# Recognizing the Strand Edge of a Glyoxalase-like Domain

A proline sits midway along an exposed strand of the target, a glyoxalase-like domain from Corynebacterium. The starting minibinder pairs its fourth strand with this edge and lays its first helix against the neighboring sheet. All structures and effects here come from prediction, and real binding may differ.

Target: MRFHAAIPILAVNSVESVHEFYTAIFGETDIEPEAGIAEWEVSAGHYVQVAEIPERAGQGAVVVGTRDVQSLVDELRARNLPVTDVEDYSFVKVAVAVDPDGNEIQFAEDVDTAED

Starting binder: SEEAKRLAEKRIAYYMHELAPDIEEAILDFDEDEETEEKTYYMNGVRIIAVFELEEGEGGSYYIVVTVTFYDEDGNFVKKKELIYLLFEEEEN

Changes are made to the binder, each time to the working design, the best so far.

## 1. F30→L + V65→E

Binder F30 has no lasting target contact, while V65 rests against target R56. Per the model, the changes probably impair recognition. E65 forms a salt bridge with R56, but binder E55 loses its own, suggesting that one ion pair merely replaces another.

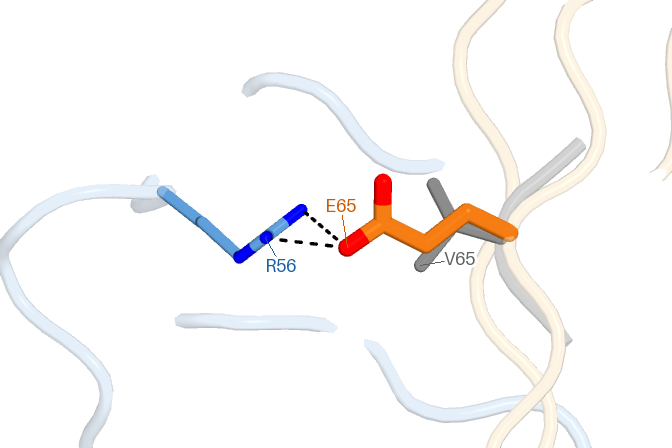
V65→E beside target R56, with the old side chain gray, the new one orange and target residues blue. Throughout, dashed lines are the polar contacts of just the one model drawn; some don't hold up in repeat predictions, and the text doesn't count them.

## 2. F88→I + E89→P

On the pairing strand, binder F88 covers target A5 and I7, and E89 forms a salt bridge with target R2. This variant is predicted to bind better and becomes the working design.

I88 keeps the backbone hydrogen bonds to target H4 and A5 and adds packing against H4. P89 gives up the salt bridge but still touches target F3. Branched isoleucine favors strands and proline restricts the backbone, so either may steady the pairing.

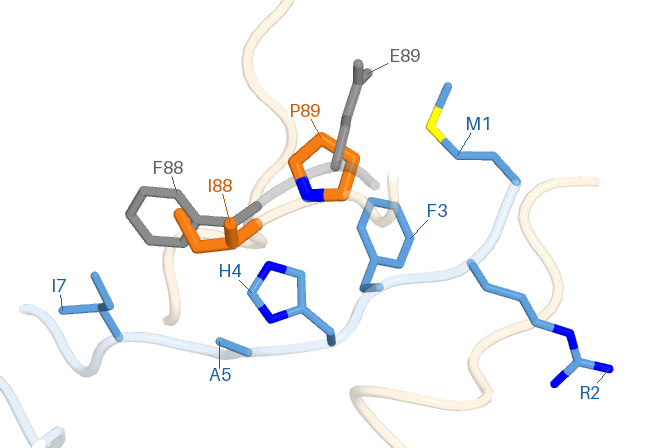
F88→I + E89→P along target R2, F3, H4, A5 and I7.

## 3. L28→H + K81→N

Binder L28 lies against target F3, H4 and A5, while K81 pairs with target E104. The changes seem to hurt predicted binding. H28 only grazes F3, and N81 touches target A61. Binder K79 takes over E104, so lost nonpolar packing may matter more than charge.

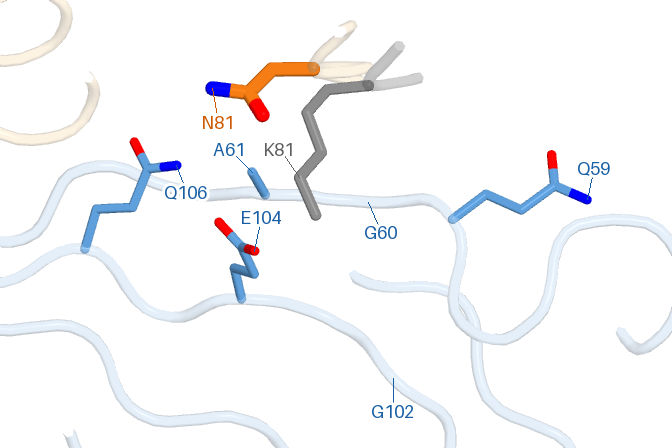
K81→N near target A61 and E104.

## 4. R11→K + L87→F

Binder R11 leans on target Y89, and L87 on target F3. The model expects greatly impaired recognition. K11 scarcely reaches Y89, F87 gains no new partner, and binder K10 loses its salt bridge to target E87. The helix may be sitting less snugly.

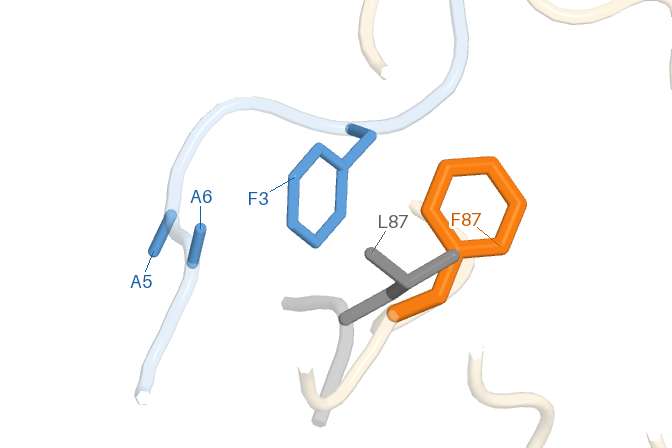
L87→F near target F3, A5 and A6.

## 5. L83→A + E90→A

Binder L83 contacts target A61, and E90 spans target R2, F3 and H4. The variant is predicted to bind far worse. A83 nearly loses A61, while A90 retains only R2, backbone pairing included. Shortening both side chains probably strips support from the strand.

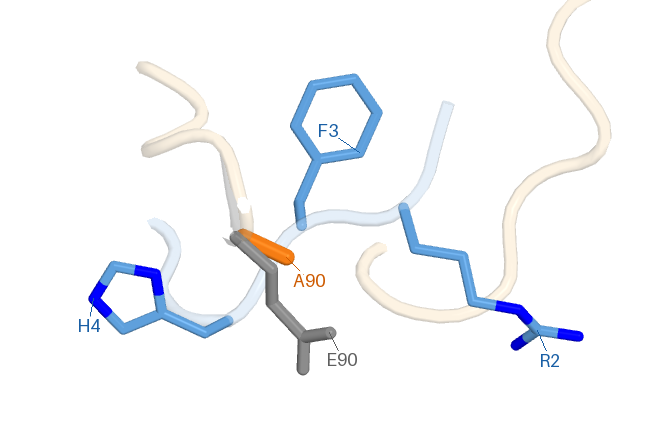
E90→A beside target R2, F3 and H4.

## 6. R11→H + I88→T

Binder R11 touches target Y89, and I88 packs against target H4, A5 and I7. In the prediction, the changes appear to hurt binding. H11 still meets Y89. T88 adds hydrogen bonding but packs against I7 alone, possibly a poor exchange for nonpolar coverage.

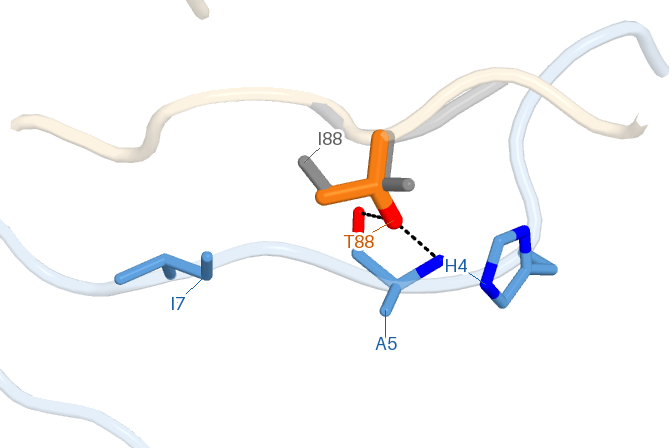
I88→T beside target H4, A5 and I7.

## 7. H17→R + E55→K

Binder H17 contacts target V92 and A108 and hydrogen-bonds to D110, while E55 pairs with target R56. Per the model, recognition probably suffers. R17 forms a salt bridge with D110 and trades V92 for target V63. K55 puts a positive charge beside R56, where repulsion may outweigh that new bridge.

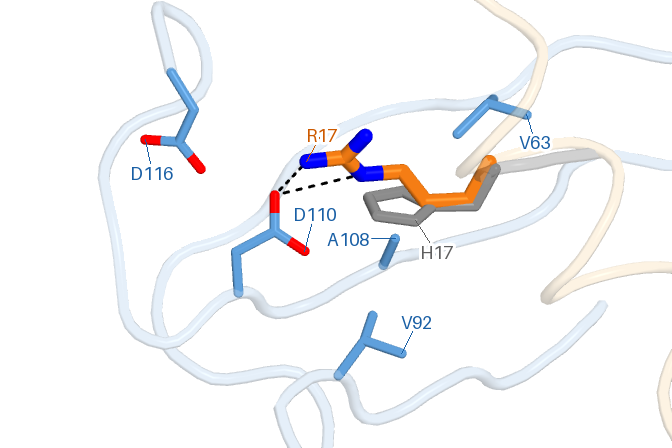
H17→R among target V63, V92, A108 and D110.

## 8. R11→A + L83→M

Binder R11 rests on target Y89, and L83 on target A61. This variant is expected to bind worse. Both replacements all but lose their partners. Alanine is presumably too short, and flexible methionine may fit less well than leucine.

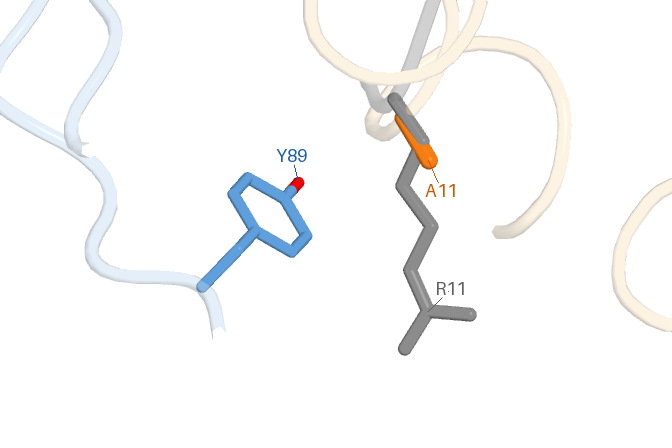
R11→A beside target Y89.

## 9. R11→T + L86→P

Binder R11 contacts target Y89, while L86 pairs its backbone with target I7 and touches I9. Predicted binding suffers severely. T11 keeps Y89 and P86 touches I7 and I9, but backbone pairing fails at I7 and between binder I88 and target A5. Proline has no amide hydrogen to donate, the likely cause.

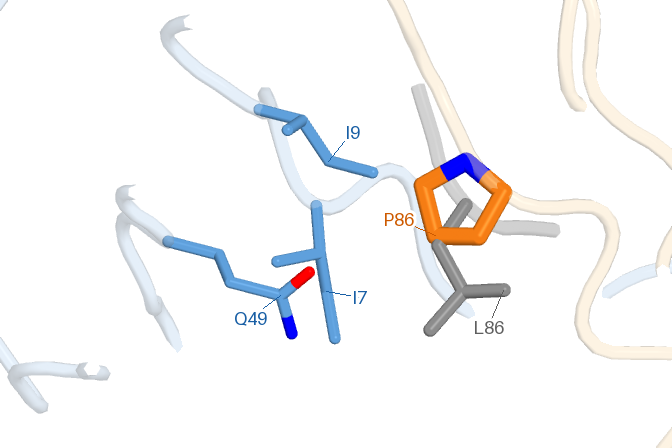
L86→P near target I7, I9 and Q49.

## 10. K10→I + Y62→A

Binder K10 forms a salt bridge with target E87, and Y62 touches target F3. The model suggests impaired recognition. I10 packs against target T84, E87 and Y89, and A62 still reaches F3. The wider contact apparently cannot repay the lost charge, the lost ring, or both.

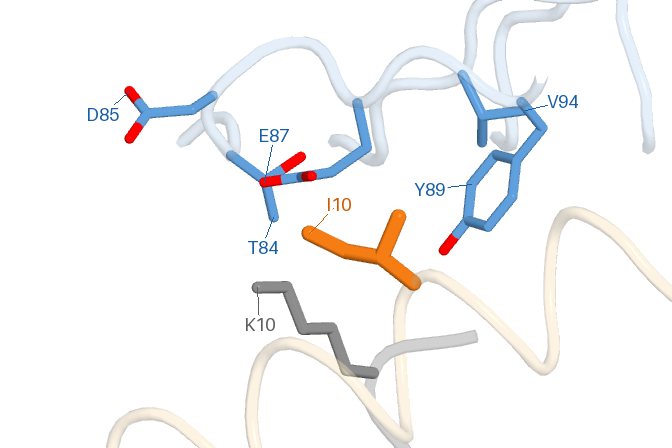
K10→I near target T84, E87 and Y89.

## 11. D29→N + Y85→F

Binder D29 makes no persistent target contact, whereas Y85 covers target A6, I7 and P8. The variant is predicted to bind about equally well, and the working design stays. N29 also lacks a partner, and F85 covers the same three residues, suggesting that the hydroxyl is dispensable.

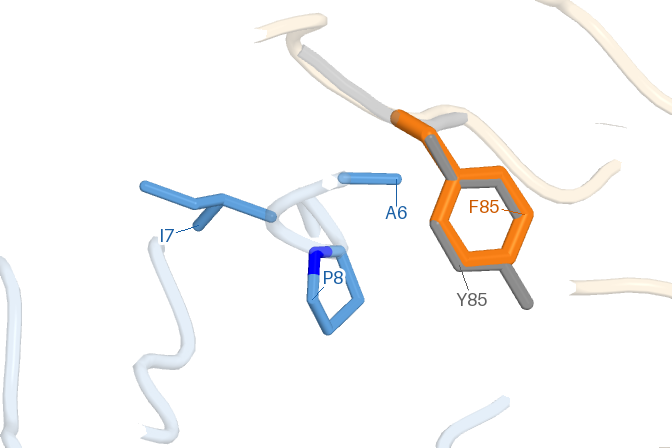
Y85→F over target A6, I7 and P8.

## 12. K10→W + I88→L

Binder K10 pairs with target E87, and I88 covers target H4, A5 and I7. The changes seem to hurt modelled binding. W10 spreads over target T84, D85, E87, Y89 and V94 but forfeits the salt bridge. L88 keeps isoleucine's partners, so the cost may lie in that lost charge or in leucine's weaker strand preference.

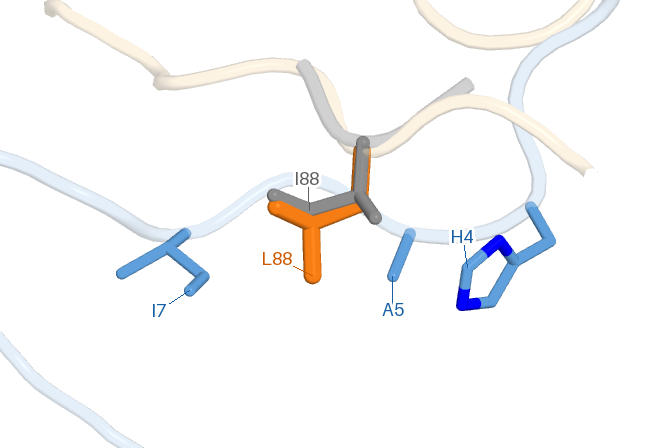
I88→L beside target H4, A5 and I7.

## 13. V65→D + I88→S

Binder V65 now only brushes target R56, while I88 packs against target H4, A5 and I7. Per the model, recognition is probably much impaired. D65 displaces binder E55 from R56, as E65 did. S88 keeps the backbone pairing but packs only against A5, and is likely too small and polar for this patch.

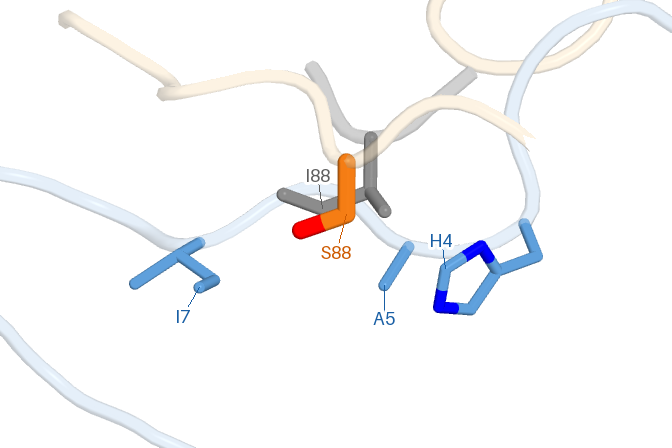
I88→S beside target H4, A5 and I7.

## 14. K10→Y + I88→V

Binder K10 offers a charge to target E87, and I88 lies across target H4, A5 and I7. This variant is predicted to bind worse. V88 retains those partners, and Y10 hydrogen-bonds to E87. The salt bridge goes, as does helix packing from binder R11, A13 and M16, hinting at a shifted helix.

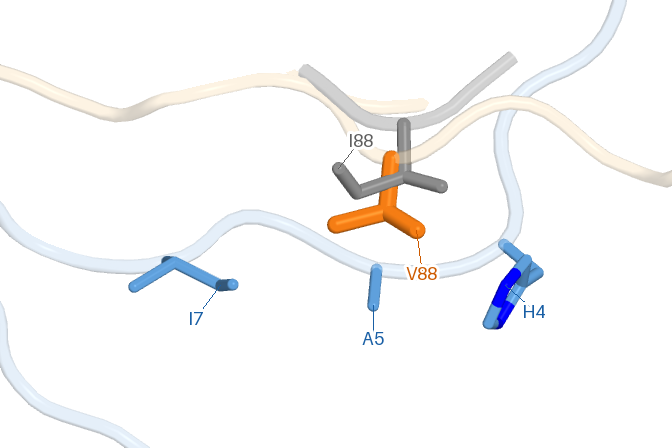
I88→V beside target H4, A5 and I7.

## 15. E55→K + Y85→F

Binder E55 pairs with target R56, and Y85 covers target A6, I7 and P8. The pair appears to hurt computed binding. F85 keeps its contacts and was tolerated in design 11, so the likely cause is K55 facing the like charge of R56.

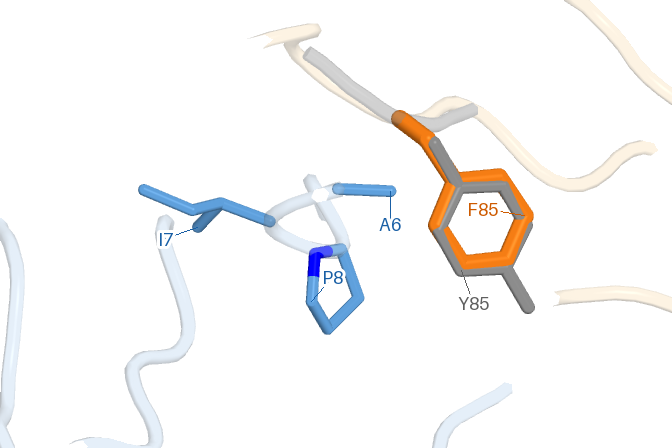
Y85→F against target A6, I7 and P8.

## 16. E32→P + K81→F

Binder loop residue E32 hydrogen-bonds to the backbone of target M1, and K81 pairs with target E104. Per the model, the changes probably enhance recognition, and this becomes the working design.

F81 packs against target A61 and E104, while binder K79 takes over the salt bridge. Asparagine at 81 reached A61 too, but the ring plausibly buries more surface. P32 has no lasting target contact and may stiffen its loop. Their separate contributions are unknown.

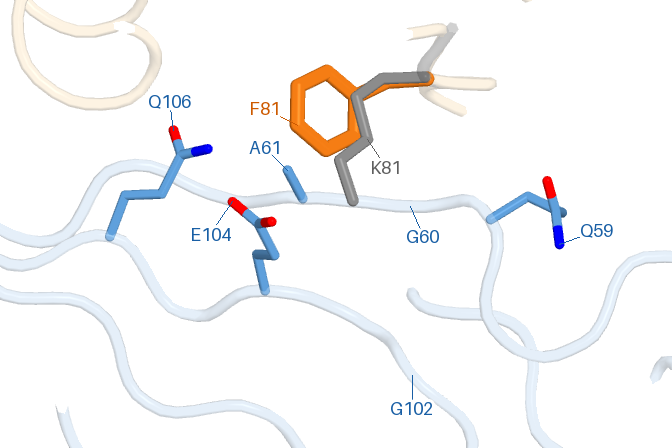
K81→F near target A61 and E104.

## 17. R11→N + L87→V

Binder R11 packs against target Y89, and L87 against target F3. The variant is expected to bind about the same and is not adopted. N11 both touches and hydrogen-bonds to Y89, while V87 reaches target A6 as well as F3. These gains may offset packing lost at binder K10, A13 and Y62.

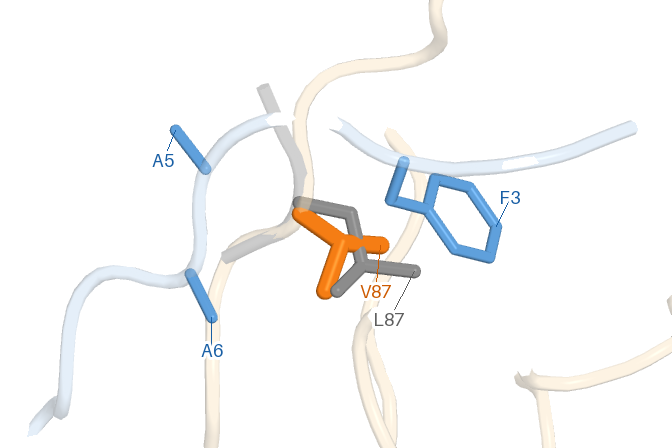
L87→V near target F3, A5 and A6.

## What the target asks of a binder

Design 16 is the best overall, carrying E32→P + K81→F + F88→I + E89→P. Its interface is confidently modelled, and it is predicted to bind far better than the starting design.

Final binder: SEEAKRLAEKRIAYYMHELAPDIEEAILDFDPDEETEEKTYYMNGVRIIAVFELEEGEGGSYYIVVTVTFYDEDGNFVKKFELIYLLIPEEEN

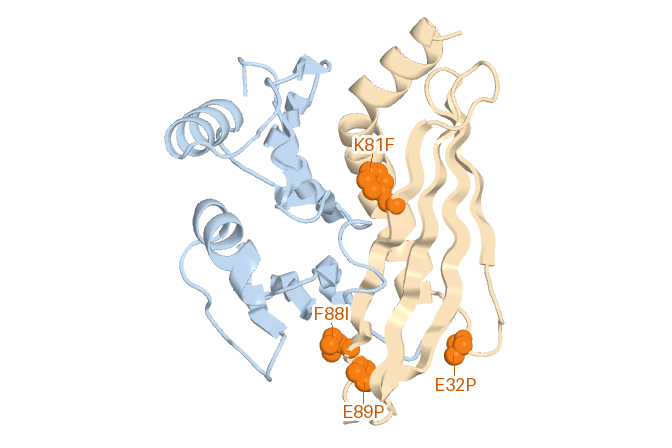
The final complex, with the target pale blue, the binder pale orange and the changed side chains as orange spheres.

Because every design changes two residues, single-position preferences remain inferences. The predictions favor an unbroken strand pairing, with binder E82, I84, L86, I88 and E90 bonded to the backbones of target Q59, I9, I7, H4/A5 and R2. Nonpolar side chains flank it: phenylalanine at binder 81 and leucine at 83 by target A61, an aromatic ring at 85 over target P8, leucine or valine at 87, and isoleucine at 88. Binder L28 and E90 cover target F3 and H4.

Around this strand, the predictions favor complementary charges: binder K10 for target E87, E55 for target R56, and K79 for target E104. On the helix, arginine or asparagine at binder 11 suits target Y89, and H17 meets target D110.

They disfavor proline at binder 86, although it is accommodated at 32 and 89. They also weigh against small polar residues at 88, trimming 83 and 90 together, and placing either a positive charge or a second acid beside target R56.